Reshaping a nanobody against a bacterial DUF5615 protein

Our target is a bacterial DUF5615 domain-containing protein, possibly just one domain of it: MIILLGENFPLRAYTKLRQEGFSLEHILLGQRGIPDTQIMTRLKREELLFLTQDEDFVEVAPDCKANIIWSQVSQSMPIDKRVEIWVNAVKEFVSKKWKEKFFEFYDDGKLHPIEVTKT

Our binder is a nanobody, which starts with this sequence: QVQLQESGGGLVQAGGSLRLSCAASGSLFNASNAGWYRQAPGKQRELVAAIDFGGKPEYANSVKGRFTISRDNAANTVYLQMNSLKPEDTAVYYCNVEKPFRPTIELQYWGQGTQVTVSS

The predicted pose of the binder on its target:
């Protein structure tokens, strides 16, 4: 499974996940200035894991073939600790077979399935 | 961190009582509506009771007068007091929190469920 990192992840998160043996793409490393609409088009068409901090992807999650895990890790936390949490969240996702496709997580890295509904 | 954790289910004789609790993270309960749903085998999940952030309750007709929903916002907990239980109340009971996110969408959070079994 390909793991796609959103724009706001440090290179160290990419490097650590590669060291764990994951197949990774980083939006900034592979392509320049991609609009969110191109990312969303890819998420609708491809079965991959998308790690994001951008809440705008919450609205499109029900239309996506991709699995989306949404990081809400505290911005006040040191970068090395945040990287550890992001890596652990990815490891938890790939460690078992989930029925759900959209998740959030916080500072403990524990994935919580979410249902998104339109009002 | 557990998002929603139900407790208080179990086996009870008809006419008895149970009190379900659902503990949530503090940020989840803020400005959110909460509720209890149930699902019996072979049936669709149905609303049992809901309560808005201000404490205004709603009930399914089948439980009115027997069940009471309440919330303690300081404890981030919602409760379902179930009295005069009947065998037809047998189901898995799910806690639900409905959190506004944007004008066009809401986030729905579900517990894993707690079994309630009412024997005759």
């Amino acid at each position: 499974m390909i793991i796609l990192l959103g724009e706001n992840f440090p290179l160290r998160a990419y490097t650590k996940l590669r060291q764990e043996g994951f197949s990774l793409e980083h939006i900034l490393l592979g392509q320049r200035g991609i609009p969110d609409t191109q990312i969303m088009t890819r998420l609708k068409r491809e079965e991959l894991l998308f790690l994001t901090q951008d809440e705008d992807f919450v609205e499109v999650a029900p239309d996506c073939k991709a699995n989306i895990i949404w990081s809400q890790v505290s911005q006040s936390m040191p970068i090395d600790k945040r990287v550890e949490i992001w890596v652990n969240a990815v490891k938890e996702f790939v460690s078992k077979k989930w029925k759900e496709k959209f998740f959030e997580f916080y500072d403990d890295g524990k994935l919580h399935p979410i249902e998104v509904t339109k009002t | 961190q557990v998002q929603l954790q139900e407790s208080g289910g179990g086996l009870v004789q008809a006419g008895g009582s149970l009190r379900l609790s659902c503990a949530a993270s503090g940020s989840l309960f803020n400005a959110s509506n909460a509720g209890w749903y149930r699902q019996a085998p072979g049936k669709q999940r149905e609303l049992v009771a809901a309560i808005d952030f201000g404490g205004k309750p709603e009930y399914a007709n089948s439980v009115k007068g027997r069940f009471t929903i309440s919330r303690d916002n300081a404890a981030n907990t919602v409760y379902l007091q179930m009295n005069s239980l009947k065998p037809e109340d047998t189901a898995v009971y799910y806690c639900n929190v409905e959190k506004p996110f944007r004008p066009t969408i809401e986030l729905q959070y579900w517990g894993q469920g707690t079994q309630v079994t009412v024997s005759s």

The site has two parts. One is a helical patch, where the target's acidic E55, D56 and E59 lie beside V58 and P62. The other runs from target H112 to T119, includes a strand, and is joined by target E104 and Y106. The binder's CDR3 loop covers both. Its F101 and R102 meet the helical patch, while its T104, E106 and Q108 pair backbone to backbone with target T119, T117 and E115. Numbering is sequential along each chain and follows no antibody scheme.

All the structures and outcomes we will see are computed, so experiments might tell a different story. We compare each mutant with the working design, the best one so far.

1. We begin with A34S+E106I+Q108T, and predicted affinity is higher. Binder I106 and T108 keep the backbone pairing with target T117 and E115, although other hydrogen bonds to target T117 and T119 disappear. Both new side chains are beta-branched, which may suit a strand, and E106I removes a negative charge near an acidic site. S34, in CDR1, has no lasting contact. We cannot divide the credit, and all three changes enter the working design.

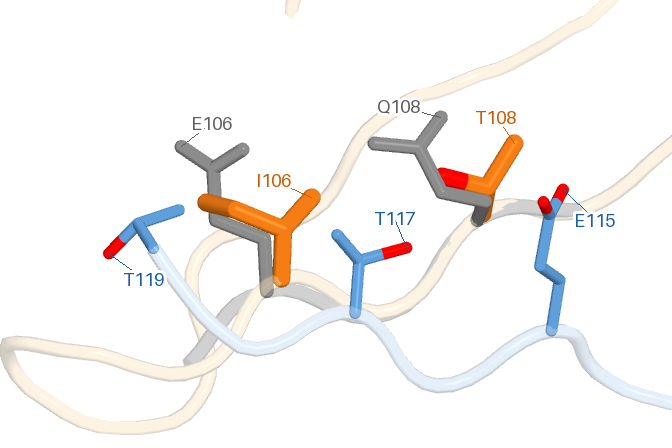
E106I and Q108T with target E115, T117 and T119, showing old side chains in gray, new ones in orange and target residues in blue. These views use one predicted model apiece and draw its polar contacts as dashes; the text goes by what most predictions agree on, which may be fewer bonds.

2. N33Q+P103G+I106E is predicted to be neutral. Binder Q33 and G103 do not engage the target. Glutamate at 106 keeps the backbone bond to target T117 but no longer rests against T119, while binder R102 gains packing on target E55. In this company the isoleucine is dispensable, which cautions us against crediting it alone for the previous gain. The working design stays as it is.

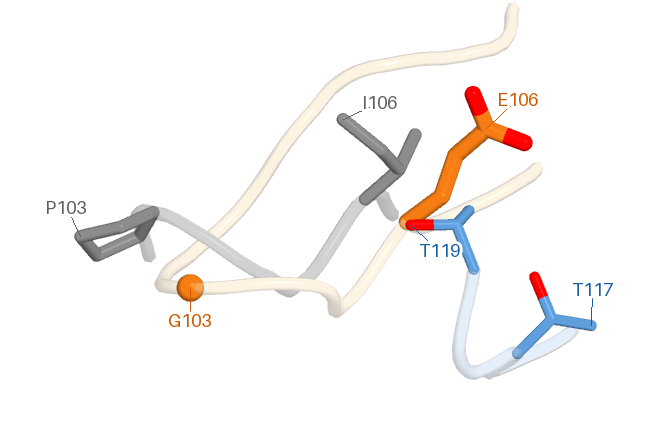
I106E and P103G with target T117 and T119.

3. With K99F+I105V, predicted binding is essentially unchanged. The smaller valine stays against target E59 and trades K118 for V116, while binder position 99, also in CDR3, has no stable contact either way. Hydrogen bonds appear from binder P103 to target T119 and from binder T104 to target E59, and binder Q3 leaves target H112. These shifts bring no net gain, so the mutant is set aside.

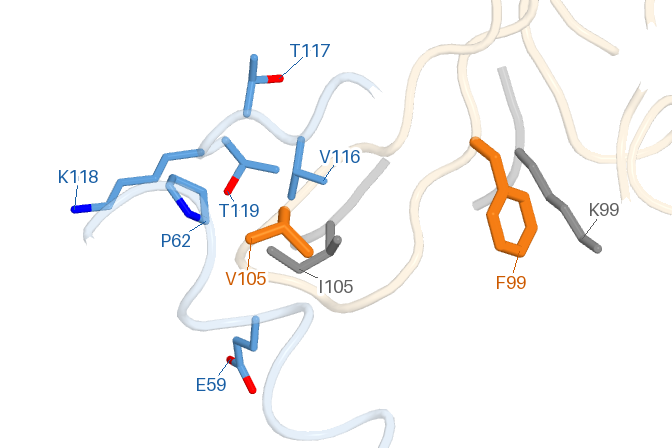
I105V and K99F with target E59, P62, V116, T117, K118 and T119.

4. E98Q+I106Q+T108S is expected to be a weaker binder. The contacts do not explain this: binder 106 and 108 keep their backbone bonds and packing, and 98 stays out of the interface. Losing beta branching may make the paired strand less favorable, or E98 may help shape the loop. We keep none of these changes.

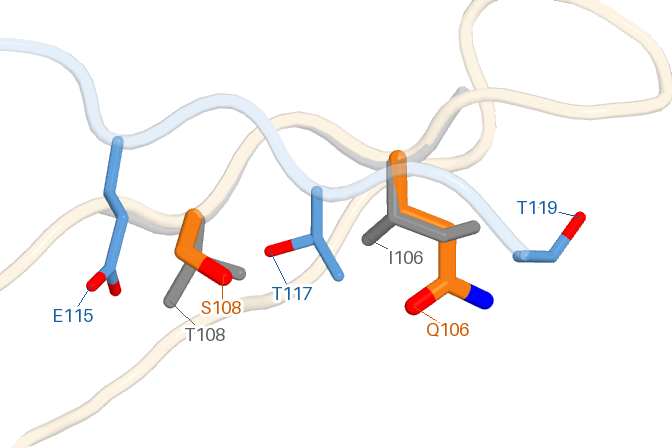
I106Q and T108S with target E115, T117 and T119.

5. R102H, on its own, is predicted to be deleterious. The binder's arginine forms salt bridges with target E55, D56 and E59, whereas histidine only grazes E55. Histidine is shorter and mostly uncharged at neutral pH, so the likely lesson is that this acidic cluster favors a positive charge with a long reach. R102 stays.

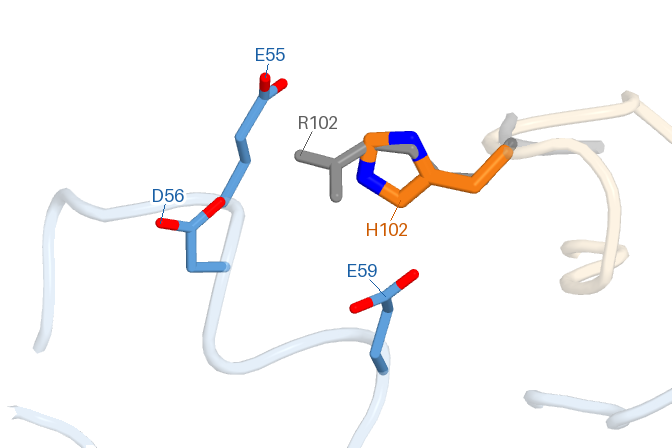
R102H with target E55, D56 and E59.

6. For R102L+P103L+L107V, predicted affinity is far lower. This mutant cannot be placed reliably on the target, so we can reason only from the old contacts. Leucine cannot replace the salt bridges of binder R102, and valine may fall short where L107 lies against target I114 and V116. Replacing the proline could also alter the loop. The mutant is dropped.

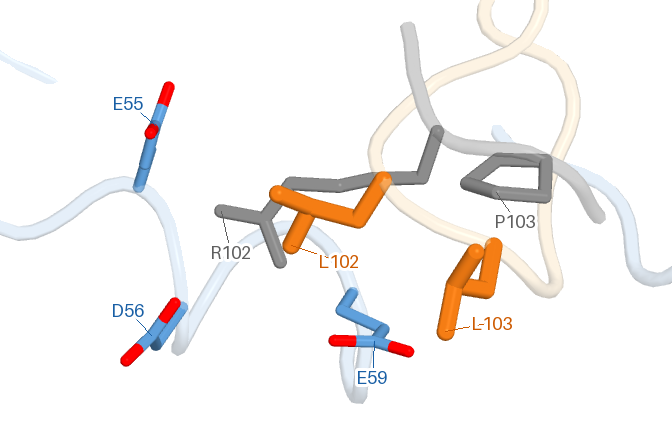
R102L and P103L with target E55, D56 and E59.

7. N30G+S32K+N33R+I105V is superior by the score. Binder V105 keeps target E59 and exchanges K118 for V116 and T117. Hydrogen bonds form from binder P103 to target T119 and from binder T104 to target E59. Similar shifts accompany the neutral third mutant, so the CDR1 changes may matter, although none holds a contact. Perhaps the positive charges of K32 and R33 attract the acidic site from a distance. This becomes the working design.

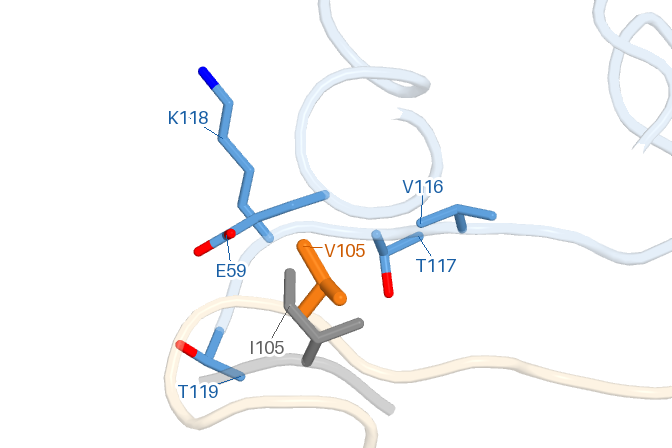
I105V with target E59, V116, T117, K118 and T119.

8. Next comes F29A+P103G, and predicted binding is improved. Binder 29, in CDR1, is off the interface, and G103 keeps the backbone hydrogen bond to target T119. Elsewhere, binder F101 moves from target W70 to E59, binder V105 reaches target P62, and binder Y109 lets go of target E104. Glycine may let the loop settle differently, but P103G also appears in the neutral second mutant, and F29A could contribute. We carry both forward.

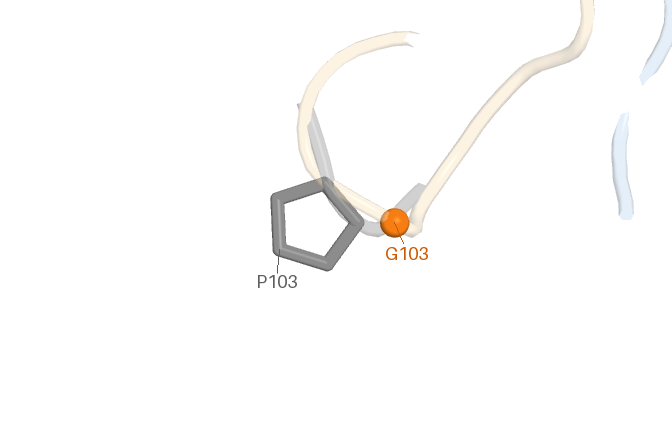
P103G, with no target residue near enough to be drawn.

9. F101L+R102Q+T108I is expected to be a much weaker binder. Binder Q102 hydrogen-bonds to target E55 and D56, but a neutral amide cannot form salt bridges. Binder L101 keeps target E55 and V58 while losing E59, and I108 makes the same contacts as the threonine. Given R102H, the lost charge is a likely cause, though the other changes may add to it. The working design stands.

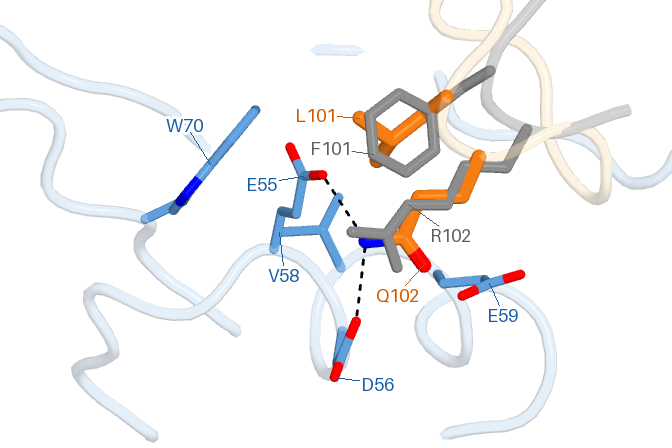
R102Q and F101L with target E55, D56, V58, E59 and W70.

10. K99F, now alone, is predicted to be beneficial. Neither side chain has a persistent contact with the target, so the effect is presumably indirect, perhaps through the shape of CDR3. Binder Y109 regains its hydrogen bond and packing with target E104, while binder T108 loses packing on target E115. Recall that K99F gave no gain alongside I105V in an earlier background, which suggests that context matters. F99 joins the working design.

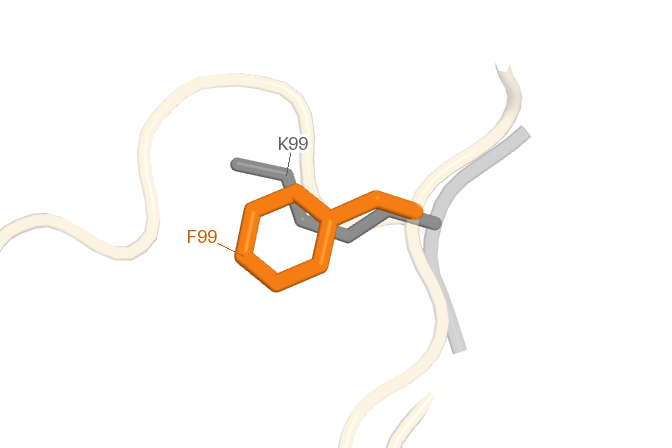
K99F, with no target residue close enough to show.

11. With F101G+R102Q, predicted binding is sharply reduced. Glycine has no side chain to replace the ring that lies against target E55, V58 and E59, and binder Q102 merely leans on E55, without salt bridges. Binder G103 and T104 also lose hydrogen bonds, to target T119 and E59 respectively. Most of the hold on the helical patch is gone, which probably explains the drop. We discard the pair.

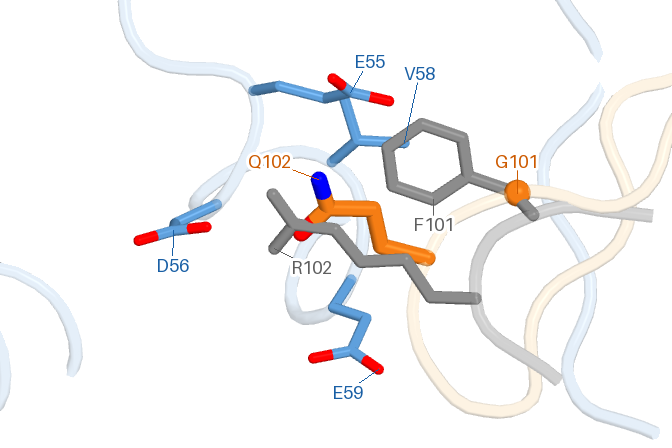
R102Q and F101G with target E55, D56, V58 and E59.

12. E98Q+V105I+I106E+T108D is far inferior by the score. The backbone pairing survives, but binder D108 puts a negative charge beside target E115, and binder E106 adds another acid. Binder I105 returns to target K118 at the expense of V116 and T117, and the same G103 and T104 hydrogen bonds are lost as in the previous mutant. Repulsion is a plausible cause, though it is not isolated here. Nothing is carried forward.

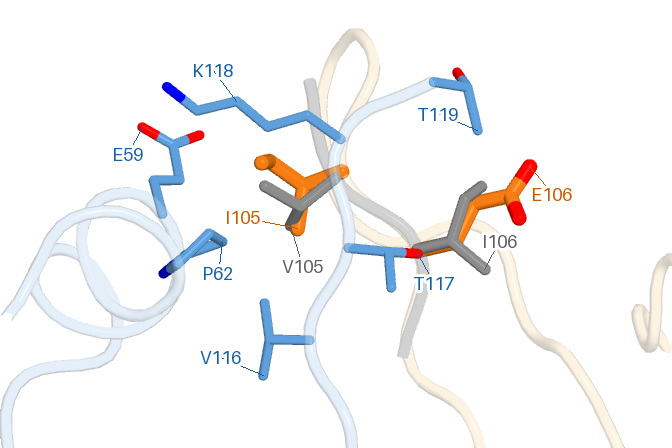
V105I and I106E with target E59, P62, V116, T117, K118 and T119.

13. For K32S+P100G+V105G+I106T, predicted affinity is much lower. No trustworthy model of the complex emerges, so the new contacts are unknown. V105G removes the side chain that sits among target E59, V116 and T117, and the new glycines may leave CDR3 too flexible. The binder also gives up a positive charge in CDR1. We stay with the working design.

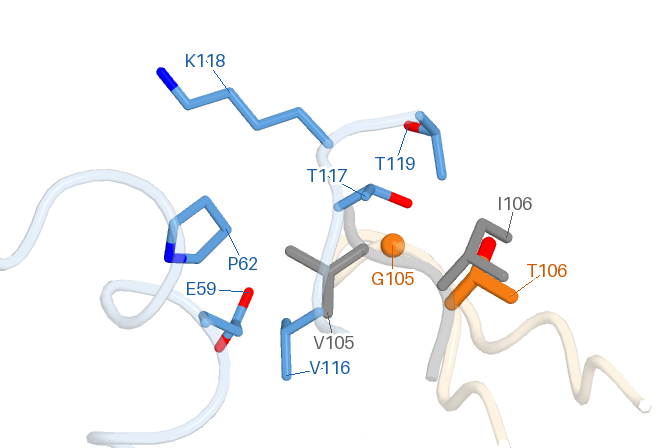
V105G and I106T, laid onto the earlier design's pose, with target E59, P62, V116, T117, K118 and T119.

14. F101P+R102N is predicted to be strongly deleterious. Binder P101 makes none of the phenylalanine's contacts, and the short, neutral N102 touches target E59 without any salt bridge. Binder Q3 also slips off target H112. As with F101G+R102Q, removing the ring and the charge together seems to leave little to hold the helical patch, and the mutant is not kept.

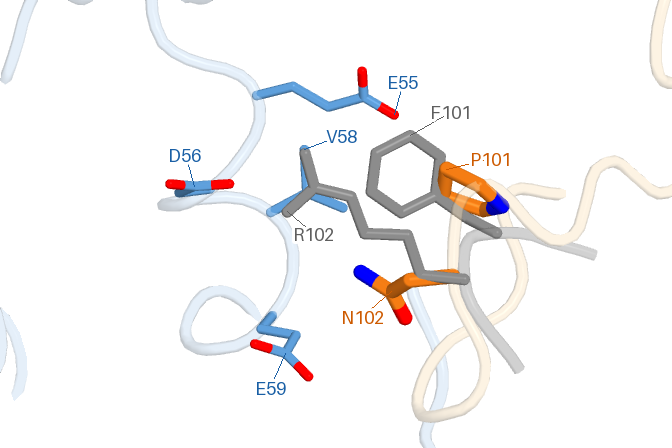
R102N and F101P with target E55, D56, V58 and E59.

15. K32S+F101L+I106Q is expected to be a far weaker binder. Binder L101 retains only target V58, and Q106 keeps its backbone bond to target T117 but loses its packing on T119. Binder L107 and Q3 come away from target I114 and H112 respectively. Notice that R102 is still present, so the arginine is not sufficient. Thinner packing across the site may be responsible, perhaps with the loss of binder K32. These changes are left behind.

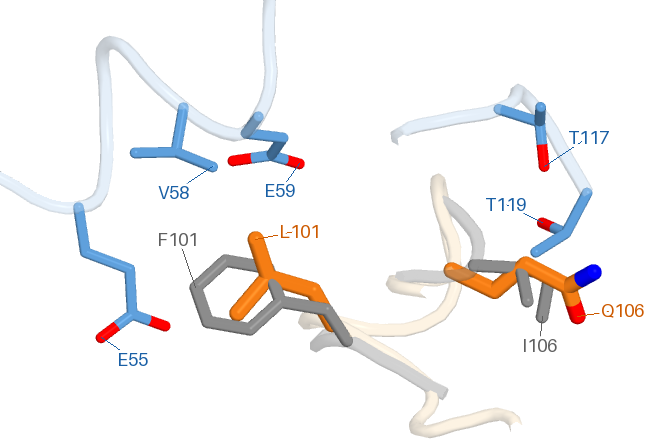
I106Q and F101L with target E55, V58, E59, T117 and T119.

16. With F101W+R102E+G103L+T104F, predicted binding is greatly reduced. Tryptophan still finds partners in target E55, V58 and W70, but binder E102 brings an acid to an acidic cluster and the salt bridges vanish. Binder L103 loses the backbone bond to target T119, and F104 keeps its backbone bonds but lacks the hydroxyl that bonded to target E59. Charge reversal is the leading suspect, so we cannot judge tryptophan separately. The mutant is rejected.

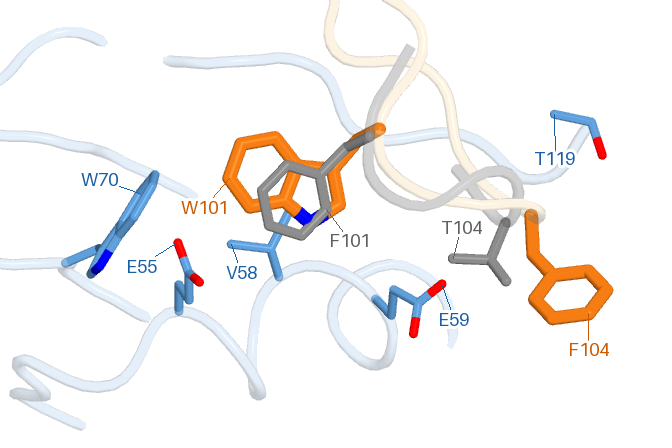
F101W and T104F with target E55, V58, E59, W70 and T119.

The best design overall is therefore mutant 10, far superior to the start by the score and with a confidently modelled interface. It carries F29A+N30G+S32K+N33R+A34S+K99F+P103G+I105V+E106I+Q108T.

Here is its sequence: QVQLQESGGGLVQAGGSLRLSCAASGSLAGAKRSGWYRQAPGKQRELVAAIDFGGKPEYANSVKGRFTISRDNAANTVYLQMNSLKPEDTAVYYCNVEFPFRGTVILTYWGQGTQVTVSS

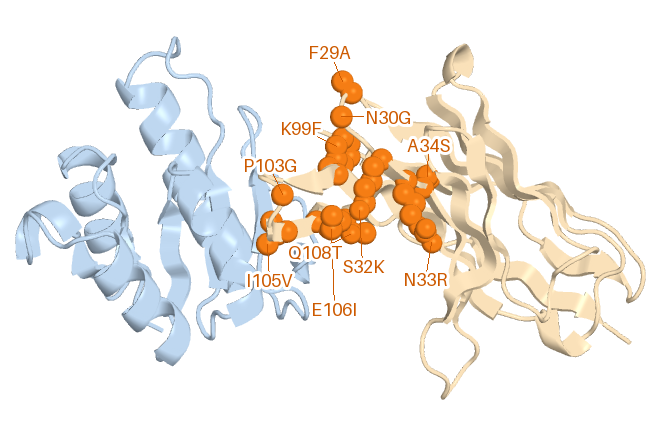
The whole final complex, with the target in pale blue, the binder in pale orange and the side chains that differ from the start as orange spheres.

So what does this target want from a binder? At the helical patch, the predictions favor a long, positive side chain at binder 102, where arginine bridges target E55, D56 and E59. Beside it they favor phenylalanine at 101, lying over target V58, although that position is only ever changed together with others.

Along the target's strand, they favor an extended CDR3 with uncharged, beta-branched side chains. Binder T104, I106 and T108 supply the backbone pairing, and V105 sits between helix and strand. Binder L107 and Y109 cover target I114, while binder Y109 and W110 hydrogen-bond to target E104 and E115 respectively. Away from the interface, F99 helps in the final background, and positive charge in CDR1 may help too.

The predictions argue against neutralizing or reversing the charge at binder 102. With less certainty, since the changes come in groups, they also argue against shrinking 101, putting glycine at 105, or placing an acid at 108 next to target E115. Backbone pairing persists in several mutants with far lower predicted affinity, so it appears to need suitable charge and packing around it.